# Refining a nanobody against the FRAS1 Calx-beta domain

The starting design is a nanobody that lays its CDR3 loop along a strand of its target, a Calx-beta domain of the mouse extracellular matrix protein FRAS1. All structures and binding changes here are computed, not measured.

Target: ATVTISNDEDAPTIEFEEAAYQVREPAGPEAIAVLSIKVIRRGDQNRTSKIRCSTRDGSAQSGVDYYPKSRVLKFSPGVDHIFFKVEILSNEDREWHESFSLVLG

Starting nanobody: EVQLVESGGGVVQPGGSLRLSCAASGFTFSYLNLYWYRQAAGIERELIASIDDDGDARYVDSVKGRFTISRDNSENTMYLQMNSLRAEDTGLYYCAALYVGDLPRYTVLDLYWGQGTLVTVSS

A model of the two together, with the target as the first chain:
Amino acid sequence: ATVTISNDEDAPTIEFEEAAYQVREPAGPEAIAVLSIKVIRRGDQNRTSKIRCSTRDGSAQSGVDYYPKSRVLKFSPGVDHIFFKVEILSNEDREWHESFSLVLG
Amino acid sequence: EVQLVESGGGVVQPGGSLRLSCAASGFTFSYLNLYWYRQAAGIERELIASIDDDGDARYVDSVKGRFTISRDNSENTMYLQMNSLRAEDTGLYYCAALYVGDLPRYTVLDLYWGQGTLVTVSS
């Protein structure tokens, strides 16, 4: 007789809602823009999943163009998304389009 | 009505400590990003510390290691513990807030401001 053992759980995947986000610099020295990024867990949601979500400098520099953030996102059982919020700063010295990255793991 | 009320300012000698409080009302406190700004005479006010709705704290270099920002969501209050105070820390300290609950993907927000509490560091 053959015994087949099947994985009855899909390992969860965690991903950003979008591949890229485009925002404008806030107007005025005391205005702050908030980019609210949806991080989605798919697959098995019956267990806790944890993943680090971080910003990484590109041409935009942390502390000047945005506030850096690195946080472990905890998906409790039943949770299928978490918002990761990043503050975008007004920088009147900016002459060019600038970018930073969002990294999971 | 949204209100931010600072307290705890005063006169202290160099090397001393003070603890500032900011009581917030009119918002769900756990949805606030919170900030301390200070303004020395004749200078634009500057951000010195912040704590977001996730509890992540940030500091400018001039206060890092001496100041600690914290929040108590059960008391709707933010704090700034200021240690090893220096004369250049003298100024008007403002609490500020952004409401970050239920935001669309991208939002530009104006800060809500308290009226400030004066800290004087002098011998």

CDR3 forms backbone hydrogen bonds with target Ile32, Val34 and Ser36. In CDR2, Asp52, Asp53 and Asp54 meet a basic patch made of target Lys69, Arg71 and Lys85, while CDR1 reaches target Glu87. This design is the first running best, and every swap is made in the nanobody.

## 1. R58Y + L111A

Arg58 rests against target Tyr67 and hydrogen-bonds to the target's Pro68 backbone, while Leu111 touches target Ile32. Predicted affinity falls, and the model cannot place the nanobody reliably. With no trustworthy contacts to inspect, neither swap can be singled out.

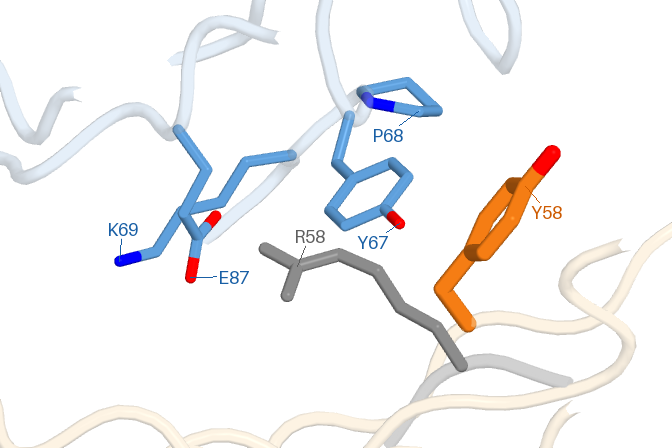
R58Y near target Tyr67, Pro68 and Lys69, with the old side chain gray, the new one orange and target residues blue. Here and below, any dashes link polar atoms that lie close in one sampled model; the text counts only contacts that most of the models share.

## 2. Y35F + D110F

Tyr35 contacts target Ile32 and hydrogen-bonds to target Glu87; Asp110 only grazes target Ala31. The pair is predicted to impair binding severely, and no dependable complex emerges. Phenylalanine lacks tyrosine's hydroxyl, so losing the Glu87 bond is a plausible cause, though added bulk at 110 could also matter.

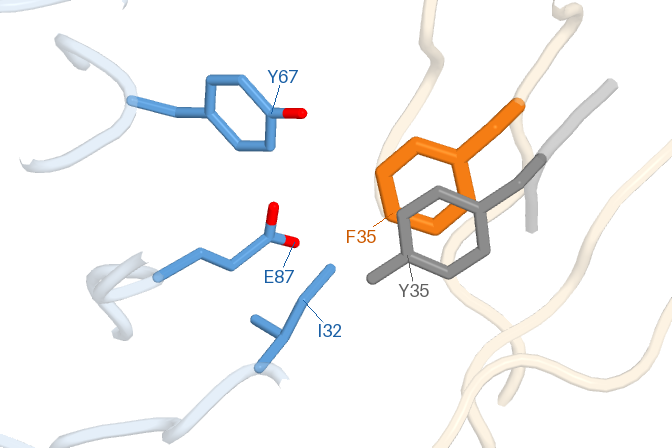
Y35F beside target Ile32, Tyr67 and Glu87.

## 3. P104T + L111P

In CDR3, Pro104 just brushes target Ser36, and Leu111 lies against target Ile32. Predicted affinity rises, making this the running best.

Thr104 now meets target Phe83, and Pro111 keeps the Ile32 contact. Nearby, the Leu103 backbone gains a hydrogen bond to target Ser36, although Asn33 and Arg105 lose their links to target Glu87 and Glu18, respectively. Proline restricts the backbone, so relocating it may let the loop settle better along the strand.

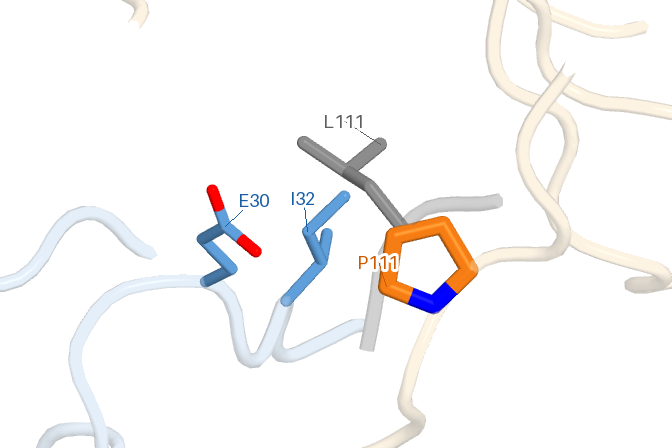
L111P beside target Glu30 and Ile32.

## 4. L103R + Y106I

Leu103 touches target Val34. Tyr106 sits among target Val23, Ala33, Leu35 and Ile88 and hydrogen-bonds to the target's Arg24 backbone. By the model, the variant is less likely to bind. Arg103 gives up Val34, and Ile106 retains only Val23 and Leu35, so reduced coverage of this hydrophobic surface is the likely cost.

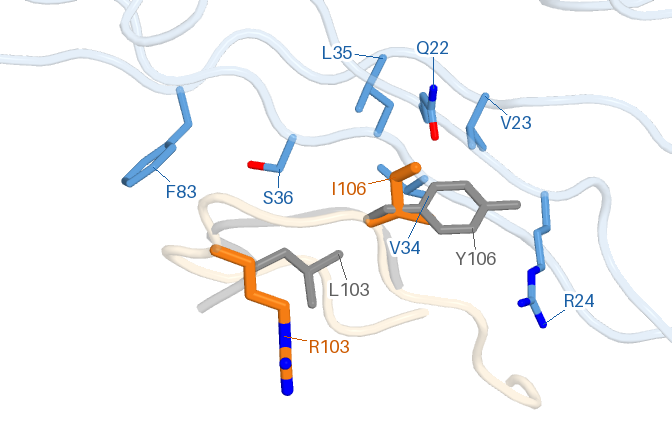
Y106I and L103R with target Val23, Arg24, Val34 and Leu35.

## 5. D54E + V108M

Asp54 forms salt bridges with target Lys69 and Arg71, and Val108 fits against target Pro26 and Ala33. Predicted affinity drops. Glu54 keeps both bridges, but Met108 loses Ala33, and Tyr106 parts from target Ile88. The longer methionine may suit this spot less well than compact valine.

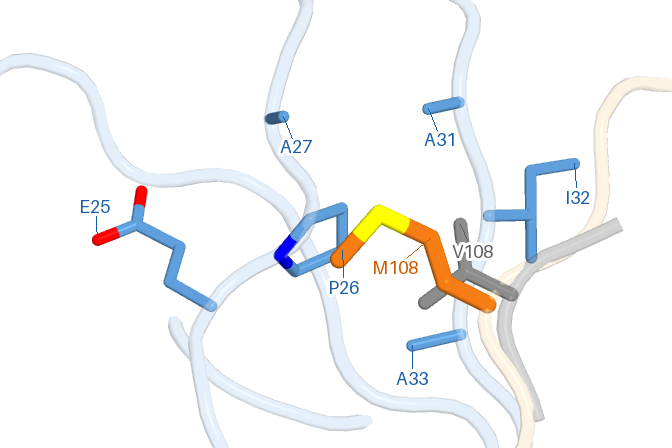
V108M near target Pro26 and Ala33.

## 6. R105G + Y106P

Arg105 only skims target Val34, Leu35 and Ser36, while Tyr106 covers the patch around target Val23. Predicted binding is essentially unchanged, and the running best stays.

Pro106 touches target Gln22, Val23 and Leu35 but loses the bond to target Arg24. Gly105 pairs its backbone with that of target Ser36, which may compensate.

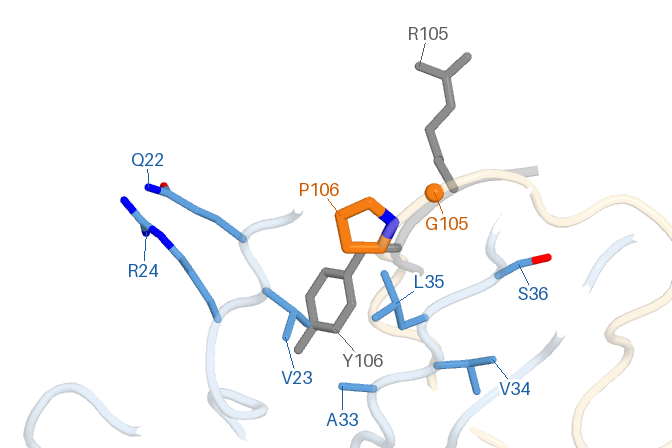
Y106P and R105G with target Gln22, Val23, Leu35 and Ser36.

## 7. T107E + L109F

Thr107 and Leu109 make backbone hydrogen bonds with target Val34 and Ile32, respectively. The swaps are predicted to improve binding, and both are carried forward.

Those bonds survive, Phe109 adds contact with target Val34, and Arg105 regains backbone pairing with target Ser36. An aromatic ring over the hydrophobic strand plausibly reinforces the pairing. Glu107 shows no new contact, though it may contribute indirectly.

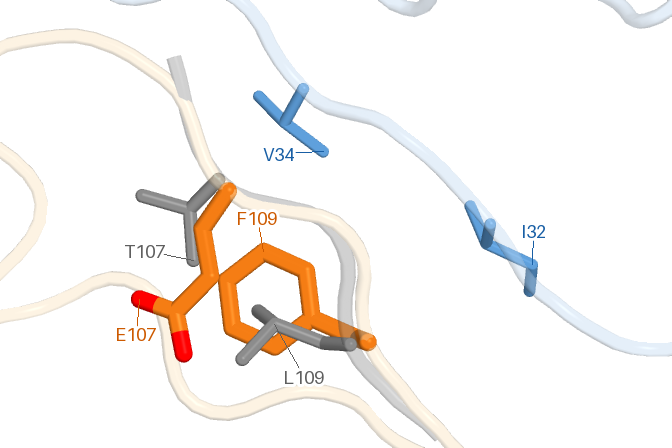
L109F and T107E alongside target Ile32 and Val34.

## 8. T104P + E107T

Both swaps restore starting residues, replacing Thr104, which touches target Phe83, and Glu107, which pairs with the target's Val34 backbone. Predicted affinity falls sharply.

Thr107 keeps its backbone bond, but Pro104 loses Phe83 and Leu103 lets go of target Ser36. This mirrors trial 3 and suggests that proline at 104 distorts the loop, although the two reversions cannot be separated.

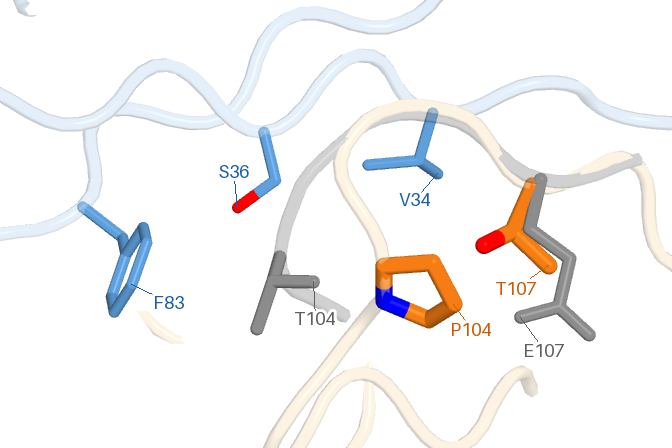
E107T and T104P with target Val34, Ser36 and Phe83.

## 9. D54W + L98V

Asp54 lies against target Lys69 and Arg71, with a salt bridge to the lysine; Leu98 contacts target Ile32. The model finds this design more likely to bind, and it becomes the running best.

Trp54 sacrifices the bridge but still touches both basic residues and also reaches target Leu73, Ile82 and Phe84. Val98 stays on Ile32. The basic patch thus borders a hydrophobic surface, and covering it with a broad indole ring probably outweighs one exposed charge pair.

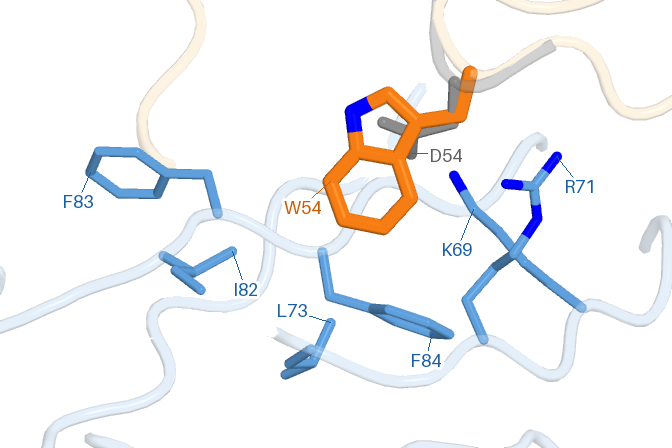
D54W among target Lys69, Arg71, Leu73, Ile82 and Phe84.

## 10. R58S + Y106P

Arg58 and Tyr106 each hydrogen-bond to the target's backbone, at Pro68 and Arg24 respectively. Replacing them is predicted to impair binding greatly. Both bonds vanish, and Pro106 covers less of the target. Because Y106P was tolerated in trial 6, suspicion falls on the short Ser58, though that earlier proline had a flexible glycine beside it.

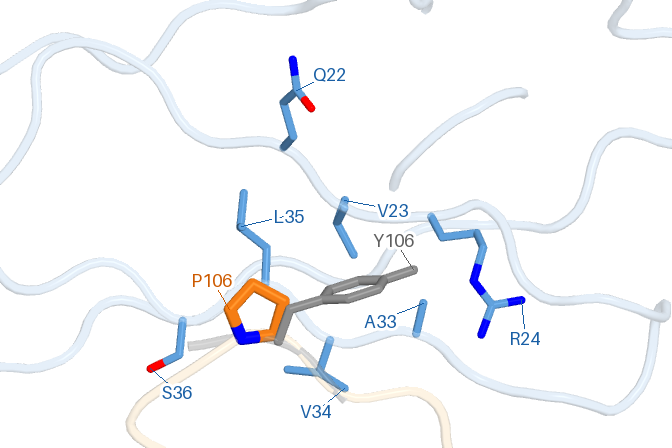
Y106P near target Val23, Arg24 and Leu35.

## 11. D53K + W54R

Asp53 forms a salt bridge with target Lys85, and Trp54 spans the basic patch and its hydrophobic border. Predicted affinity plunges, and the model settles on no reliable arrangement. Two new positive charges facing target Lys69, Arg71 and Lys85 probably cause repulsion, on top of losing the indole.

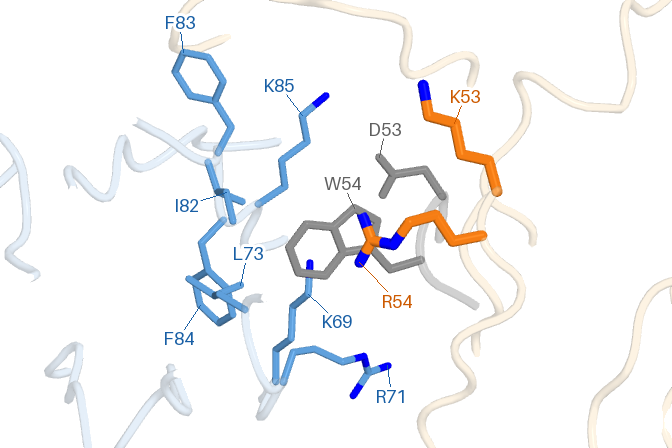
W54R and D53K with target Lys69, Arg71 and Lys85.

## 12. R58M + Y106V

Besides bonding to the target's backbone, Arg58 leans on target Tyr67, and Tyr106 on target Val23 and Ala33 through Leu35. The variant is far less likely to bind, by the model. Met58 keeps Tyr67 and Val106 keeps Val23 and Leu35, but both hydrogen bonds disappear. These nonpolar contacts appear to be an inadequate substitute.

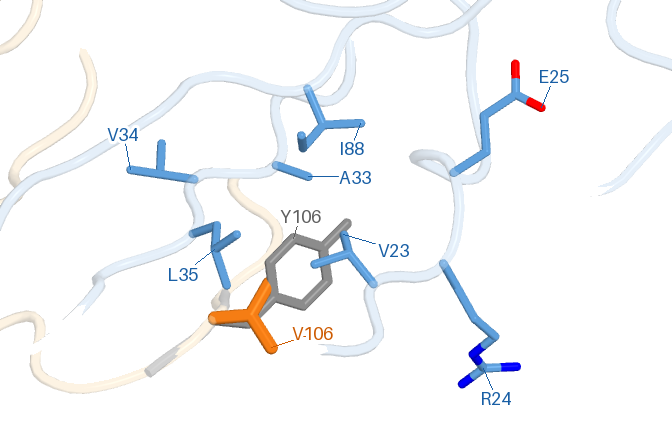
Y106V near target Val23, Arg24, Ala33 and Leu35.

## 13. S50W + V100Y

Ser50 hardly reaches target Tyr67, while Val100 nestles against target Val34 and Lys85. A large fall in predicted affinity follows.

Trp50 engages target Tyr67 and Glu87, yet Tyr100 loses Val34, Asp53 loses its bridge to target Lys85, and Trp54 leaves target Ile82. The two bulky rings seem to displace established contacts.

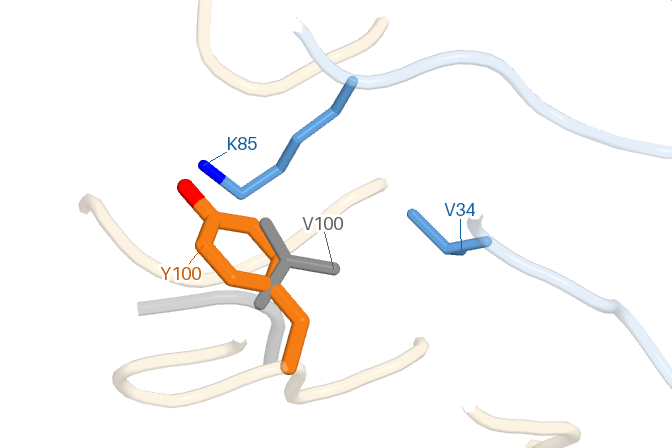
V100Y beside target Val34 and Lys85.

## 14. D53W + R105L

Asp53 and Arg105 form salt bridges with target Lys85 and Glu18, respectively. These swaps are predicted to impair binding. Trp53 lies against Lys85 and Leu105 finds target Tyr21, but both bridges are gone, and Trp54 slips off target Lys69. Here, nonpolar contact apparently does not repay the lost charge pairs.

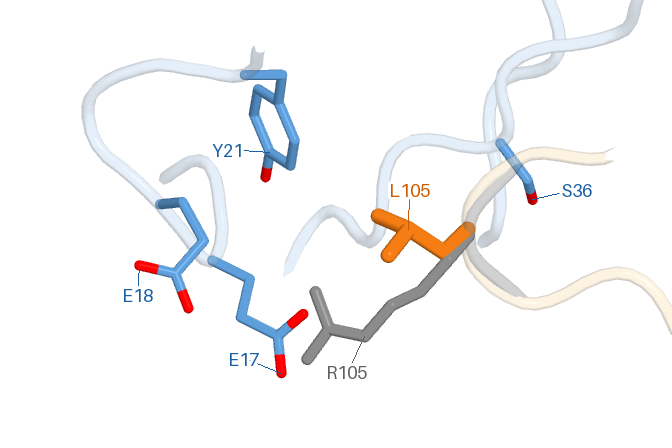
R105L near target Glu18, Tyr21 and Ser36.

## 15. L103N + R105N

Leu103 touches target Val34, Ser36 and Lys85, and Arg105 pairs with target Glu18. Predicted affinity declines. Both asparagines preserve backbone bonds to target Ser36, but the leucine's packing and the salt bridge are lost, suggesting that side chains matter here beyond the strand pairing.

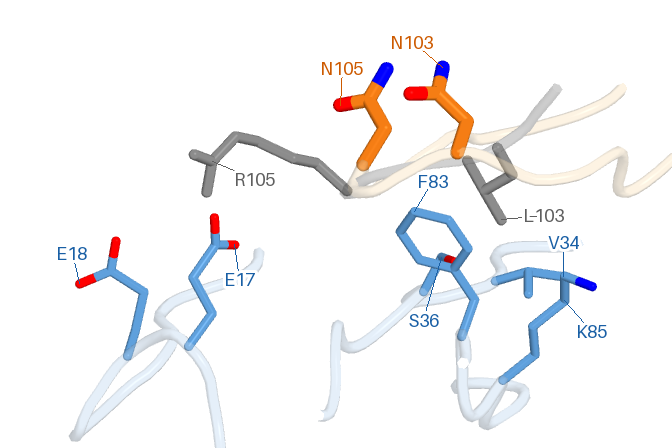
L103N and R105N with target Glu18, Val34, Ser36 and Lys85.

## 16. R58T + V100E

Arg58 holds target Tyr67 and Pro68; Val100 contacts target Val34 and Lys85. By the model, binding becomes much less likely.

Glu100 forms a salt bridge with Lys85, but Asp52 and Asp53 lose theirs, and Thr58 makes no bond to Pro68. The new acid may compete with Asp53 for a lysine that already has a partner.

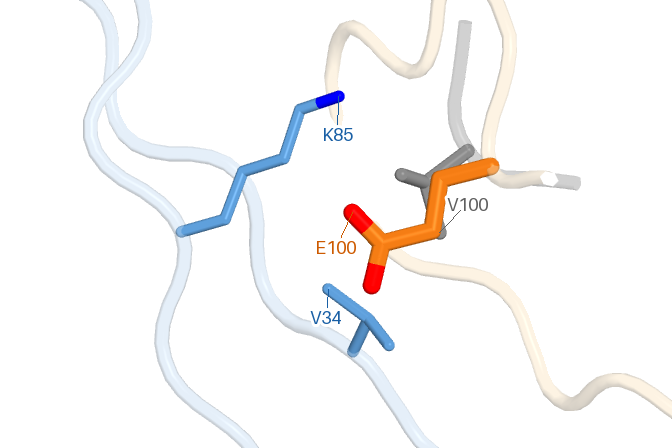
V100E beside target Val34 and Lys85.

## 17. D53S + T104D

Asp53 pairs with target Lys85, and Thr104 rests on target Phe83. Predicted affinity falls. Ser53 finds no lasting partner and Trp54 loses target Phe84, while Asp104 still touches Phe83. The missing salt bridge is the simplest explanation, though a charge beside that nonpolar ring may also be costly.

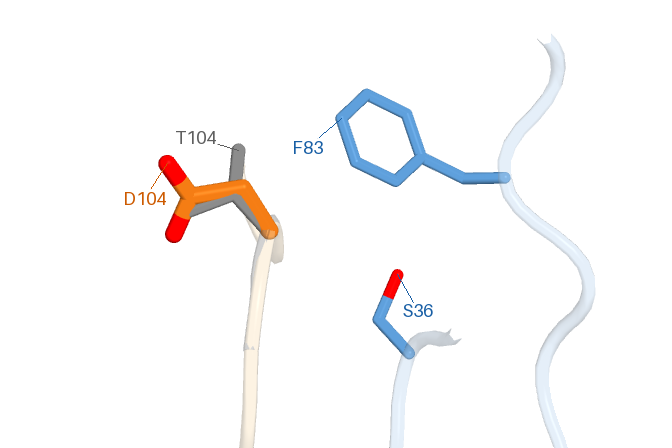
T104D near target Ser36 and Phe83.

## 18. R58Y + V98I

Arg58 contacts target Tyr67 and bonds to the target's Pro68 backbone; Val98 touches target Ile32. Predicted affinity holds about level, so the running best is retained.

Tyr58 preserves both interactions, and Ile98 stays on Ile32. Serine, methionine and threonine at 58 all lacked the Pro68 bond, so it may matter more than the charge. The loss in trial 1 may then reflect L111A or the different background.

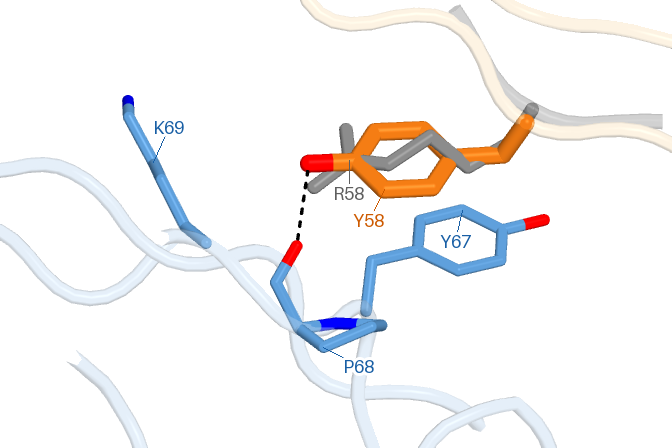
R58Y with target Tyr67, Pro68 and Lys69.

## 19. N33D + W54Y

Asn33 makes only glancing contact with target Val34 and Glu87, while Trp54 extends to target Leu73, Ile82 and Phe84. The pair is predicted to impair binding.

Tyr54 hydrogen-bonds to the target's Phe83 backbone but misses all three hydrophobic residues, and Arg58 loses its bond to target Pro68. The smaller ring likely covers too little, and Asp33 may also be repelled by target Glu87.

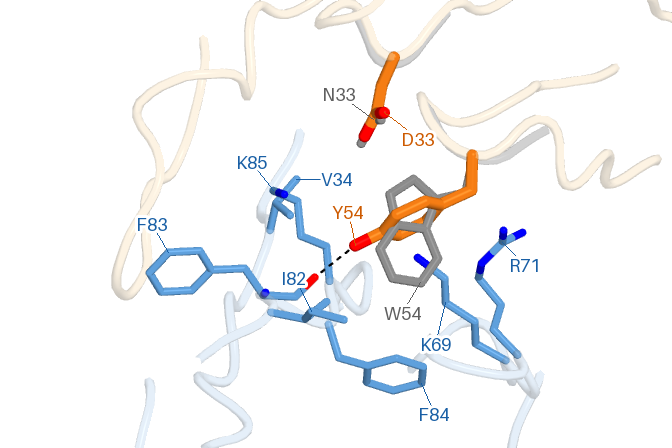
W54Y and N33D with target Val34, Lys69, Arg71, Phe83 and Phe84.

## The final design and what this target wants

The overall best is the design from trial 9, carrying D54W + L98V + P104T + T107E + L109F + L111P. Its predicted binding is far better than the start's, and its interface is modelled with confidence.

Final nanobody: EVQLVESGGGVVQPGGSLRLSCAASGFTFSYLNLYWYRQAAGIERELIASIDDWGDARYVDSVKGRFTISRDNSENTMYLQMNSLRAEDTGLYYCAAVYVGDLTRYEVFDPYWGQGTLVTVSS

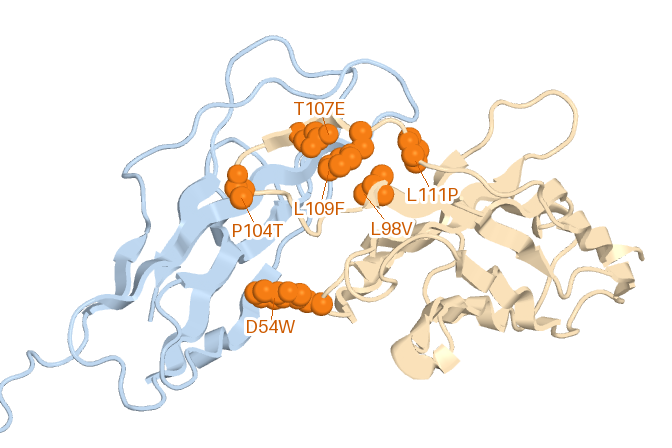
The final complex, with the target pale blue, the nanobody pale orange and side chains that differ from the start as orange spheres.

Since swaps came in pairs, preferences at single positions are inferences. The predictions favor a CDR3 whose backbone pairs with target Ile32, Val34 and Ser36, with Leu103, Tyr106 and Phe109 covering the neighboring hydrophobic surface. Compact valines suit 100 and 108, and threonine suits 104. Proline fits at 111, and Arg105 supplies a partner for target Glu18.

In CDR2, they favor acids at 52 and 53 for target Lys69 and Lys85, a broad aromatic at 54 that reaches target Leu73, Ile82 and Phe84, and a long hydrogen-bond donor at 58 for the target's Pro68 backbone. In CDR1, they favor keeping Tyr35 for target Glu87.

They disfavor positive charges at 53 and 54, proline at 104, bulky rings at 50 and 100 together, polar replacements for Leu103, and new salt bridges that come at the expense of existing ones.